Designing a minibinder against a TerB family tellurite resistance protein

The site on this TerB family tellurite resistance protein from Streptosporangiales posed a mixed chemical problem. It offered a strand edge with backbone groups available for hydrogen bonding, hydrophobic side chains to cover, and both acidic and basic residues nearby. All structures and outcomes described here are unverified predictions from a structural model, not measurements.

Target sequence: MTKHAITPQAGILGDTFGCACGVALAGRMPAELHAAENGLCSACLGSAEEELTAGMTRGCPSCAGTGRRREQVTWQLAHAEAEHLITMTIVRGIVAGFDGPFHLSEIADTVRTGLGLTAGRLPVGPRVRDLLLQLQAAGEITMLSAPDELIGTDMVLYRDPQWQRARTLGI

Starting binder, 82 residues: RNSGFSGLSVVLRRRKSKSDERFMELLRRAIIVIRQQVDPDITEEDLRELEEELQGMSEDELLEYLEDLSYEYDIYIEILDV

This is the structural model for those sequences.
């Protein structure tokens, strides 16, 4: 993996920067663009600090002191939180409450309401879908929806896939 | 947060036998399709402008665009290597 760490370099006239990846950056603007392209905070160039005056620093407010682009940190935390809060036990319990077919959106909405997640940026839909696919692989639910294939077989889209609980085979 | 799209699920198949350019074309098409699903007011001119913007993006920028859409609209997006 290419490592990116942007540091100032001594220059004859003004600020220049270098990156650990080997790129020379001829000013602040090029360094900010390079940082953004590579997941680093553009405000602090990945240093995680803001200098207020000579010798006086604080954690960079733009990235909350992480040195990374704020969206990338927020997404990692949101995924981790969703995995902890939205469990298979919860989804299985919701599915058991349906007598017939159900859509992904119905399970996701029930999770949001039941856990009070309607205001956040948690990836509820993606997490619920992952758990429903695990139930399907375990044979506990059966998918009723046919996919929409939009680019031959290279892109498959479901607008709101539907499942039902698997029937127990009678003996 | 626009949770009204939580049912939308997109799977992209990245073919080992195809070039990186083919995969980037797939990513651009996926972005266009998703934008059409989540933006009822999008015009053909808006889509043309978006297509031009996407042509200037690297693979990493296109992947980040998709990740942003996933979080903004609560959409499942998966890329499978095939």
């Amino acid at each position: 993996m290419t490592k990116h760490a942007i540091t100032p370099q001594a220059g004859i006239l003004g600020d220049t920067f270098g990156c650990a990846c080997g790129v020379a950056l001829a000013g602040r603007m090029p360094a900010e663009l390079h940082a953004a392209e590579n997941g680093l905070c553009s405000a602090c160039l990945g240093s995680a600090e803001e200098e207020l005056t000579a010798g006086m620093t604080r954690g960079c407010p733009s990235c909350a002191g992480t040195g990374r682009r704020r969206e990338q940190v927020t997404w990692q935390l949101a995924h981790a939180e969703a995995e902890h809060l939205i469990t298979m036990t919860i989804v299985r319990g919701i599915v058991a409450g349906f007598d017939g077919p159900f859509h992904l959106s119905e399970i996701a909405d029930t999770v949001r309401t039941g856990l009070g997640l309607t205001a956040g940026r948690l990836p509820v839909g993606p997490r619920v879908r992952d758990l429903l696919l695990q139930l399907q692989a375990a044979g506990e639910i059966t998918m009723l929806s046919a996919p929409d294939e939009l680019i031959g077989t290279d892109m498959v889209l479901y607008r709101d896939p539907q499942w039902q609980r698997a029937r127990t085979l009678g003996i | 947060r626009n949770s009204g799209f939580s049912g939308l699920s997109v799977v992209l198949r990245r073919r080992k036998s195809k070039s990186d350019e083919r995969f980037m074309e797939l990513l651009r098409r996926a972005i266009i399709v998703i934008r059409q699903q989540v933006d009822p007011d999008i015009t053909e001119e808006d889509l043309r402008e978006l297509e031009e913007e996407l042509q200037g993006m690297s693979e990493d920028e296109l992947l980040e665009y998709l990740e942003d859409l996933s979080y903004e609209y609560d959409i499942y997006i998966e890329i499978l290597d095939v």

At the start, the binder's first strand paired with target D154, V156 and Y158, while its third helix lay against target W75.

Mutant 1. Changing E to H at position 67 and D to I at position 74 seemed to diminish predicted affinity sharply. Binder E67, in the third helix, had rested on target W75. Binder D74, in a loop, had formed a salt bridge with target R112 and hydrogen bonds to the backbone of V124 and G125. No reliable binding arrangement emerged, perhaps because isoleucine lacks both the charge and the polar side chain.

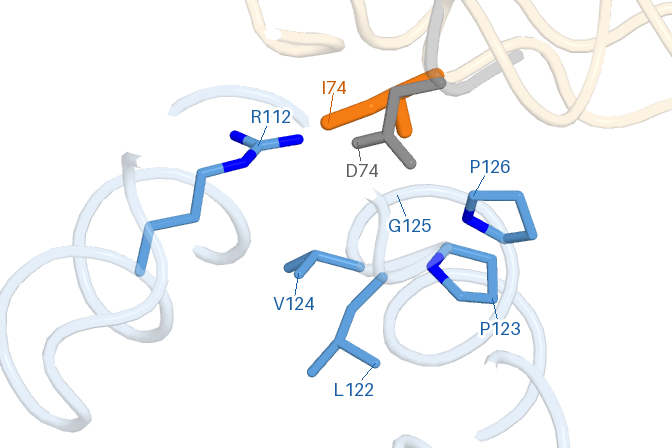
D to I at binder position 74, overlaid on the earlier complex near target R112, V124 and G125, with the old side chain gray, the new one orange and target residues blue. The close-ups each come from a single predicted structure, whose polar contacts are dashed; the description keeps to bonds found in a majority of the models.

Mutant 2. Here is what R to M at position 13 and L to K at position 26 did: they lowered predicted affinity greatly. Binder R13, in the first strand, had hydrogen-bonded to the backbone of target T153 and D154, while L26, in the first helix, touched D154. The model could not place this mutant with confidence. Losing arginine's hydrogen-bond donors may have contributed.

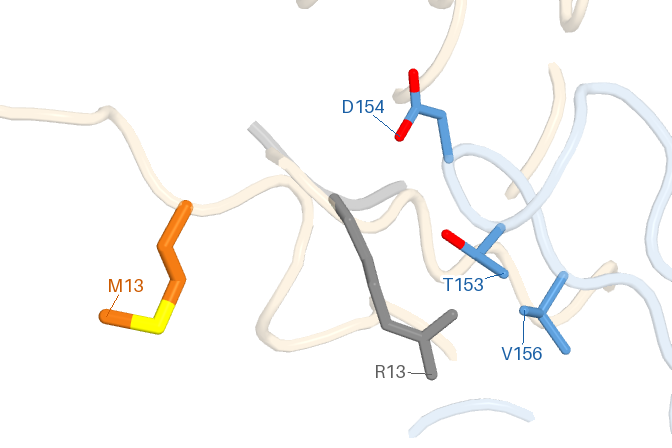
R to M at binder position 13, overlaid on the earlier complex beside target T153, D154 and V156.

Mutant 3. I'd call G to L at position 7, E to D at position 61 and Y to I at position 71 a heavy loser for predicted binding. Binder G7 had skimmed the target around Y158 to P161, E61 had no lasting contact, and Y71 had lain against target W75 and hydrogen-bonded to its backbone. The complex became uncertain, possibly through crowding at the loop glycine or loss of the tyrosine.

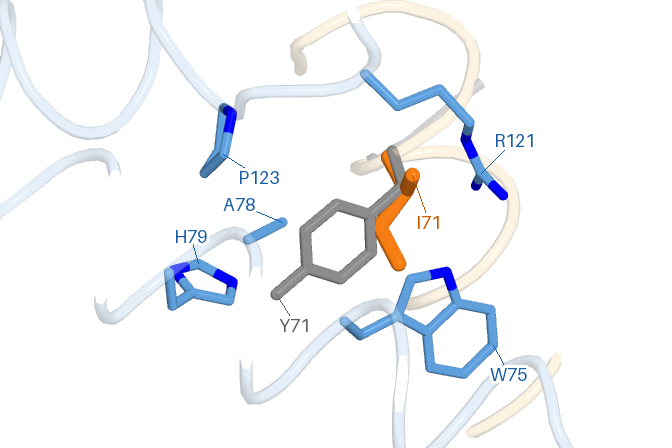
Y to I at binder position 71, overlaid on the earlier complex near target W75, H79 and R121.

Mutant 4. With R to E at position 29 and I to V at position 77, the binder was predicted to hold the target more firmly. Position 29, in the first helix, went from resting on target I151 to grazing M155, and V77, in the second strand, gained contact with target W75. The binder shifted: its Y76 lost a hydrogen bond to target R129, but its R13 reached target M29 and formed a salt bridge with E32. That new fit may explain the gain, though neither substitution was tested alone. This became the working design.

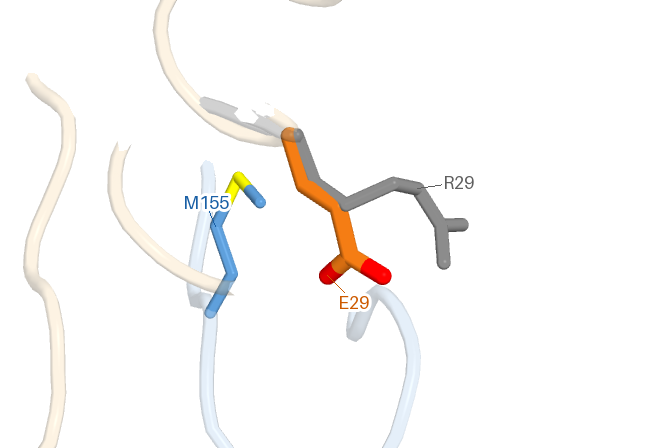
R to E at binder position 29 near target M155, with the old binder overlaid on the new arrangement.

Mutant 5. With V to R at position 10, R to Q at position 13 and K to T at position 16, the modelled association was far weaker than in the working design. Binder V10 had covered target M155, R13 had paired with target E32 and D154, and K16 with target E50. The binder sat differently, and none of the replacements kept a stable contact. Removing positive charges from this acidic region, while adding one against methionine, probably suited the surface poorly.

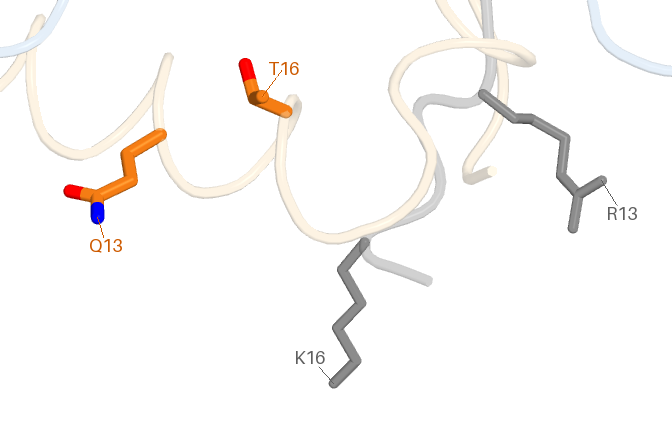
R to Q at binder position 13 and K to T at position 16, with the old binder overlaid on the new arrangement and no target residue close enough to draw.

Mutant 6. The variant with S to T at position 9, Y to G at position 71 and L to V at position 80 was predicted to bind much worse. Binder T9 kept serine's hydrogen bonds to target R129 and Y158. However, position 71 left target H79, position 80 left A36, and the binder moved, breaking its R13 salt bridges. The smaller side chains may have removed support for the earlier orientation.

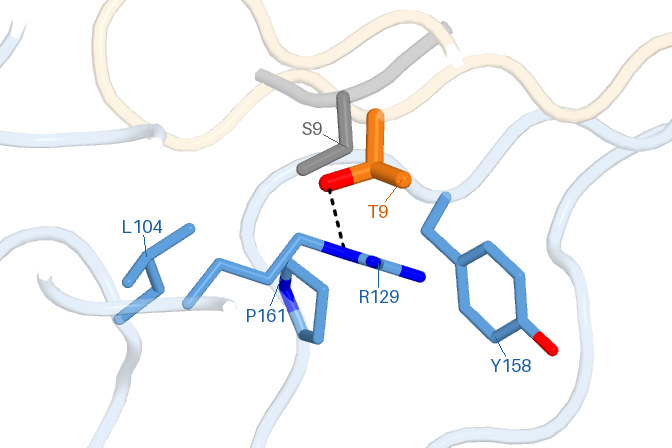
S to T at binder position 9, among target L104, R129, Y158 and P161.

Mutant 7. Changing V to D at position 10, Y to V at position 71 and V to R at position 82 seemed to cut predicted affinity severely. Binder V10 had contacted target M155, Y71 had met H79, and the terminal V82 had touched E32 and S42. No dependable complex was found. As in mutant 5, a charge against target M155 was a plausible liability.

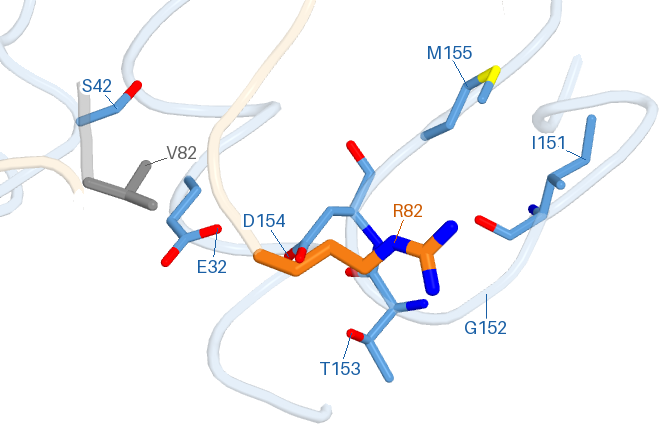
V to R at binder position 82, overlaid on the earlier complex near target E32, S42 and D154.

Mutant 8. As for S to I at position 9 and D to Y at position 81, they lowered predicted affinity greatly. Binder I9 kept its backbone pairing with target Y158 and reached P161, but had no hydroxyl to offer R129. Position 81 lost its backbone hydrogen bond with target A43, and binder R13 slipped away from target M29 and E32. The added hydrophobic contact apparently did not repay these losses.

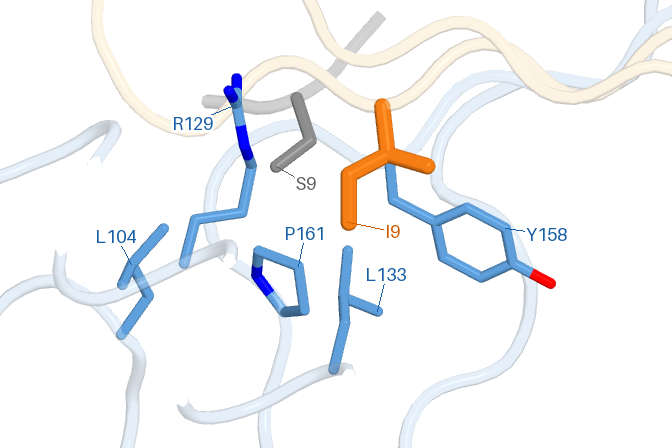
S to I at binder position 9, among target L104, R129, L133, Y158 and P161.

Mutant 9. I'd call Y to H at position 71, Y to D at position 76 and L to E at position 80 a major setback for predicted binding. Binder H71 traded target H79 for W75 and G120, and binder D76 exchanged a hydrogen bond to target R69 for a salt bridge with R129. E80 lost leucine's contact with target A36, and binder R13 again left target M29 and E32. The altered orientation may have outweighed the new charge pair.

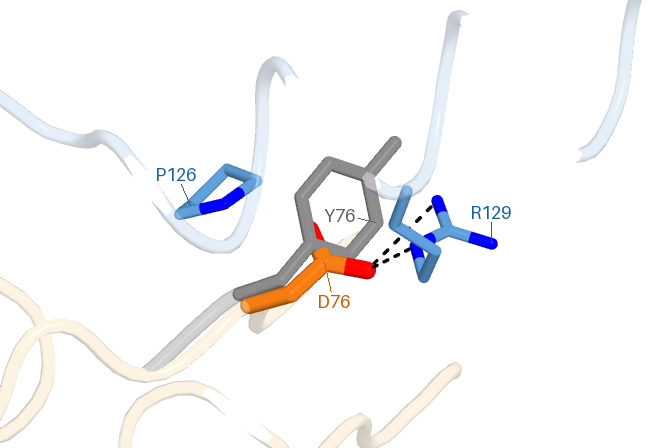
Y to D at binder position 76 beside target P126 and R129, with the old binder overlaid on the new arrangement.

Mutant 10. With V to S at position 11 and R to N at position 13, the binder was predicted to hold the target far less firmly. Binder V11 had paired with the backbone of target V156, and R13 had bridged target E32 and D154. The model gave no trustworthy placement. Serine favors strands less than valine does, and asparagine lacks arginine's reach and charge, so either could have mattered.

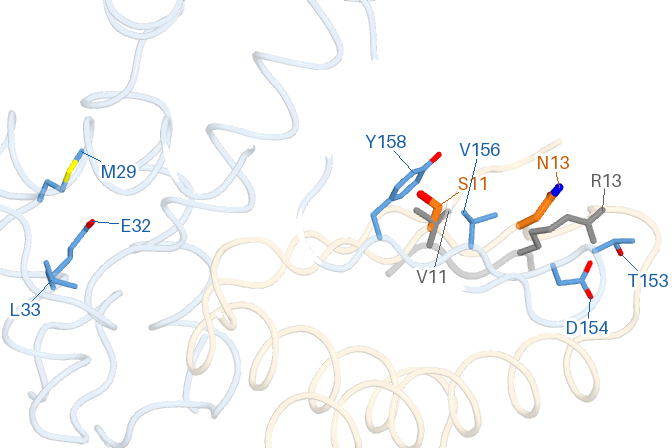
R to N at binder position 13 and V to S at position 11, near target E32, D154, V156 and Y158.

Mutant 11. With N to S at position 2, G to S at position 7 and Y to M at position 71, the modelled association was weaker than in the working design. Binder position 2 lost a faint contact with target A119, S7 met D160, and M71 lay against W75 and P123 instead of H79. Binder S6 lost its hydrogen bond to target R112, although F5 gained contact there. These mixed changes did not clearly explain the decline.

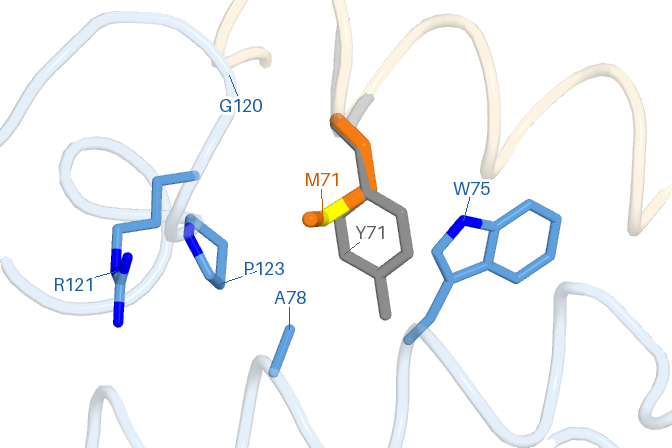
Y to M at binder position 71 near target W75, R121 and P123, with the old binder overlaid on the new arrangement.

Mutant 12. The variant with V to A at position 33 and D to G at position 74 bound much worse, by prediction. Binder V33 had covered target I151 and M155, whereas alanine only brushed M155 and L157. Glycine gave up aspartate's salt bridge to target R112 and its hydrogen bonds to V124 and G125. Both substitutions stripped away interacting atoms, so the cost may have been shared.

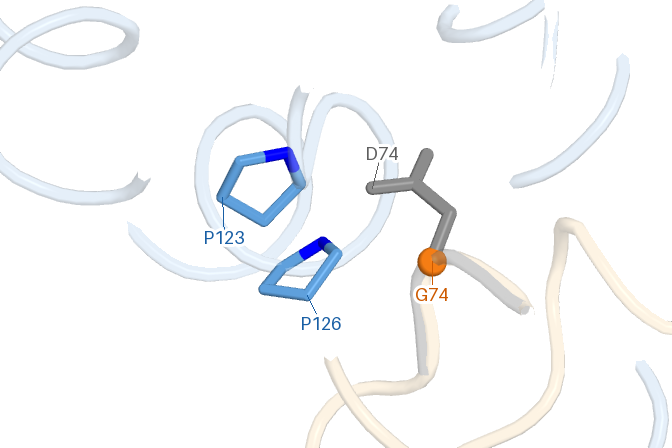
D to G at binder position 74 near target P123 and P126, with the old binder overlaid on the new arrangement.

Mutant 13. Changing S to I at position 9 and Y to K at position 71 seemed to diminish predicted affinity steeply. Binder I9 again touched target P161 but lost the hydrogen bond to R129, while K71 met W75 instead of H79. The binder shifted, and its R13 left target M29 and E32. Since threonine had kept the hydroxyl in mutant 6 and also fared badly, side-chain branching or the companion substitutions may have mattered too.

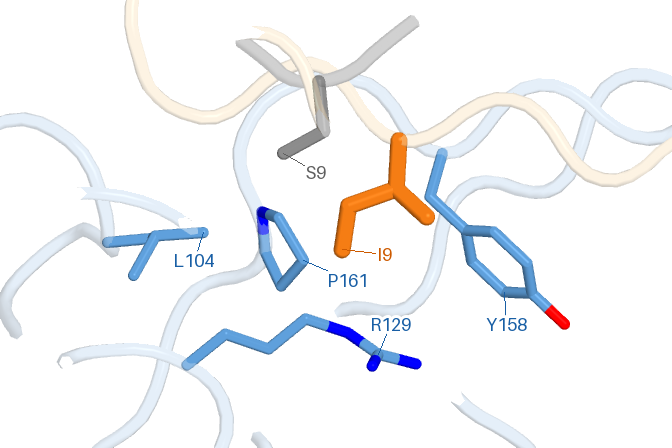
S to I at binder position 9, beside target L104, R129, Y158 and P161.

Mutant 14. Here is what Q to N at position 37, E to R at position 67 and Y to T at position 76 did: they raised predicted affinity. Binder N37 kept the hydrogen bond to target R159 but left L157. R67 lay against target W75, which glutamate had only grazed, and Q76. Binder T76 stayed on target R129 while leaving R69 and P126, and binder Y71 gained a hydrogen bond to the backbone of target R121. Arginine often sits well on an aromatic ring, which may have helped, but its effect was not isolated. This became the working design.

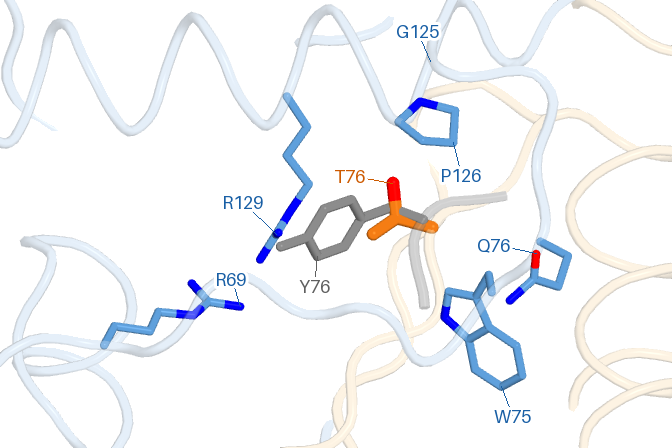
Y to T at binder position 76, near target R69, W75, P126 and R129.

Mutant 15. I'd call R to P at position 13 and E to R at position 29 a large loss for predicted binding. Binder E29 had rested on target M155, and R13 had supplied both salt bridges and strand pairing at target D154. No confident complex remained. Proline lacks the charge and the backbone NH, making it a likelier cause than the return of the starting arginine at position 29.

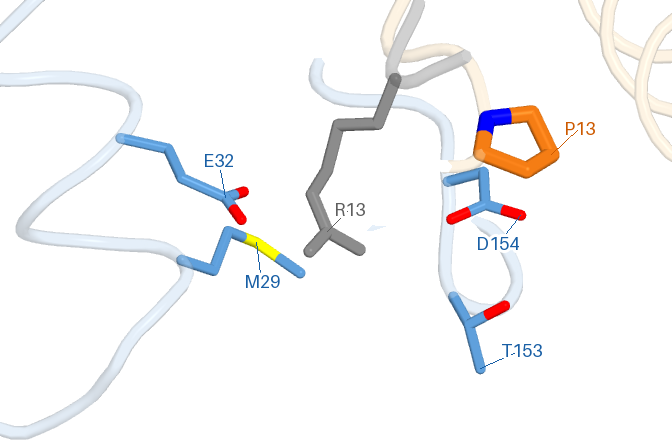
R to P at binder position 13, overlaid on the earlier complex near target M29, E32, T153 and D154.

The best design was mutant 14, which also carried the substitutions of mutant 4. It had a confidently modelled interface and was predicted to bind far better than the start.

Final sequence: RNSGFSGLSVVLRRRKSKSDERFMELLREAIIVIRQNVDPDITEEDLRELEEELQGMSEDELLEYLRDLSYEYDITVEILDV

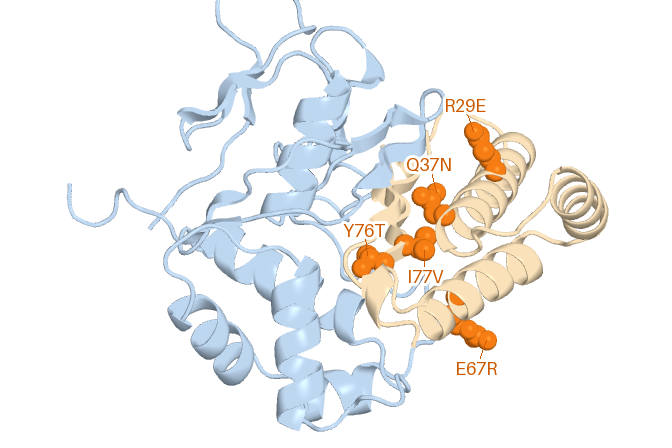
The final complex, with the target pale blue, the binder pale orange and side chains that differ from the start as orange spheres.

The predictions favored a binder strand paired with target D154 to Y158, with small, polar S9 beside target R129 and long, positive R13 between target E32 and D154. They favored hydrophobic V10 and V33 over target M155, acidic D74 against target R112, and L80 on target A36. Around target W75 and R121, the preferred combination was binder R67, Y71 and V77, accompanied elsewhere by E29, N37 and T76. Because substitutions always came in groups, each preference remained an inference. The predictions argued against replacing binder R13, Y71 or D74, placing a charge at position 10, or putting a branched side chain at position 9.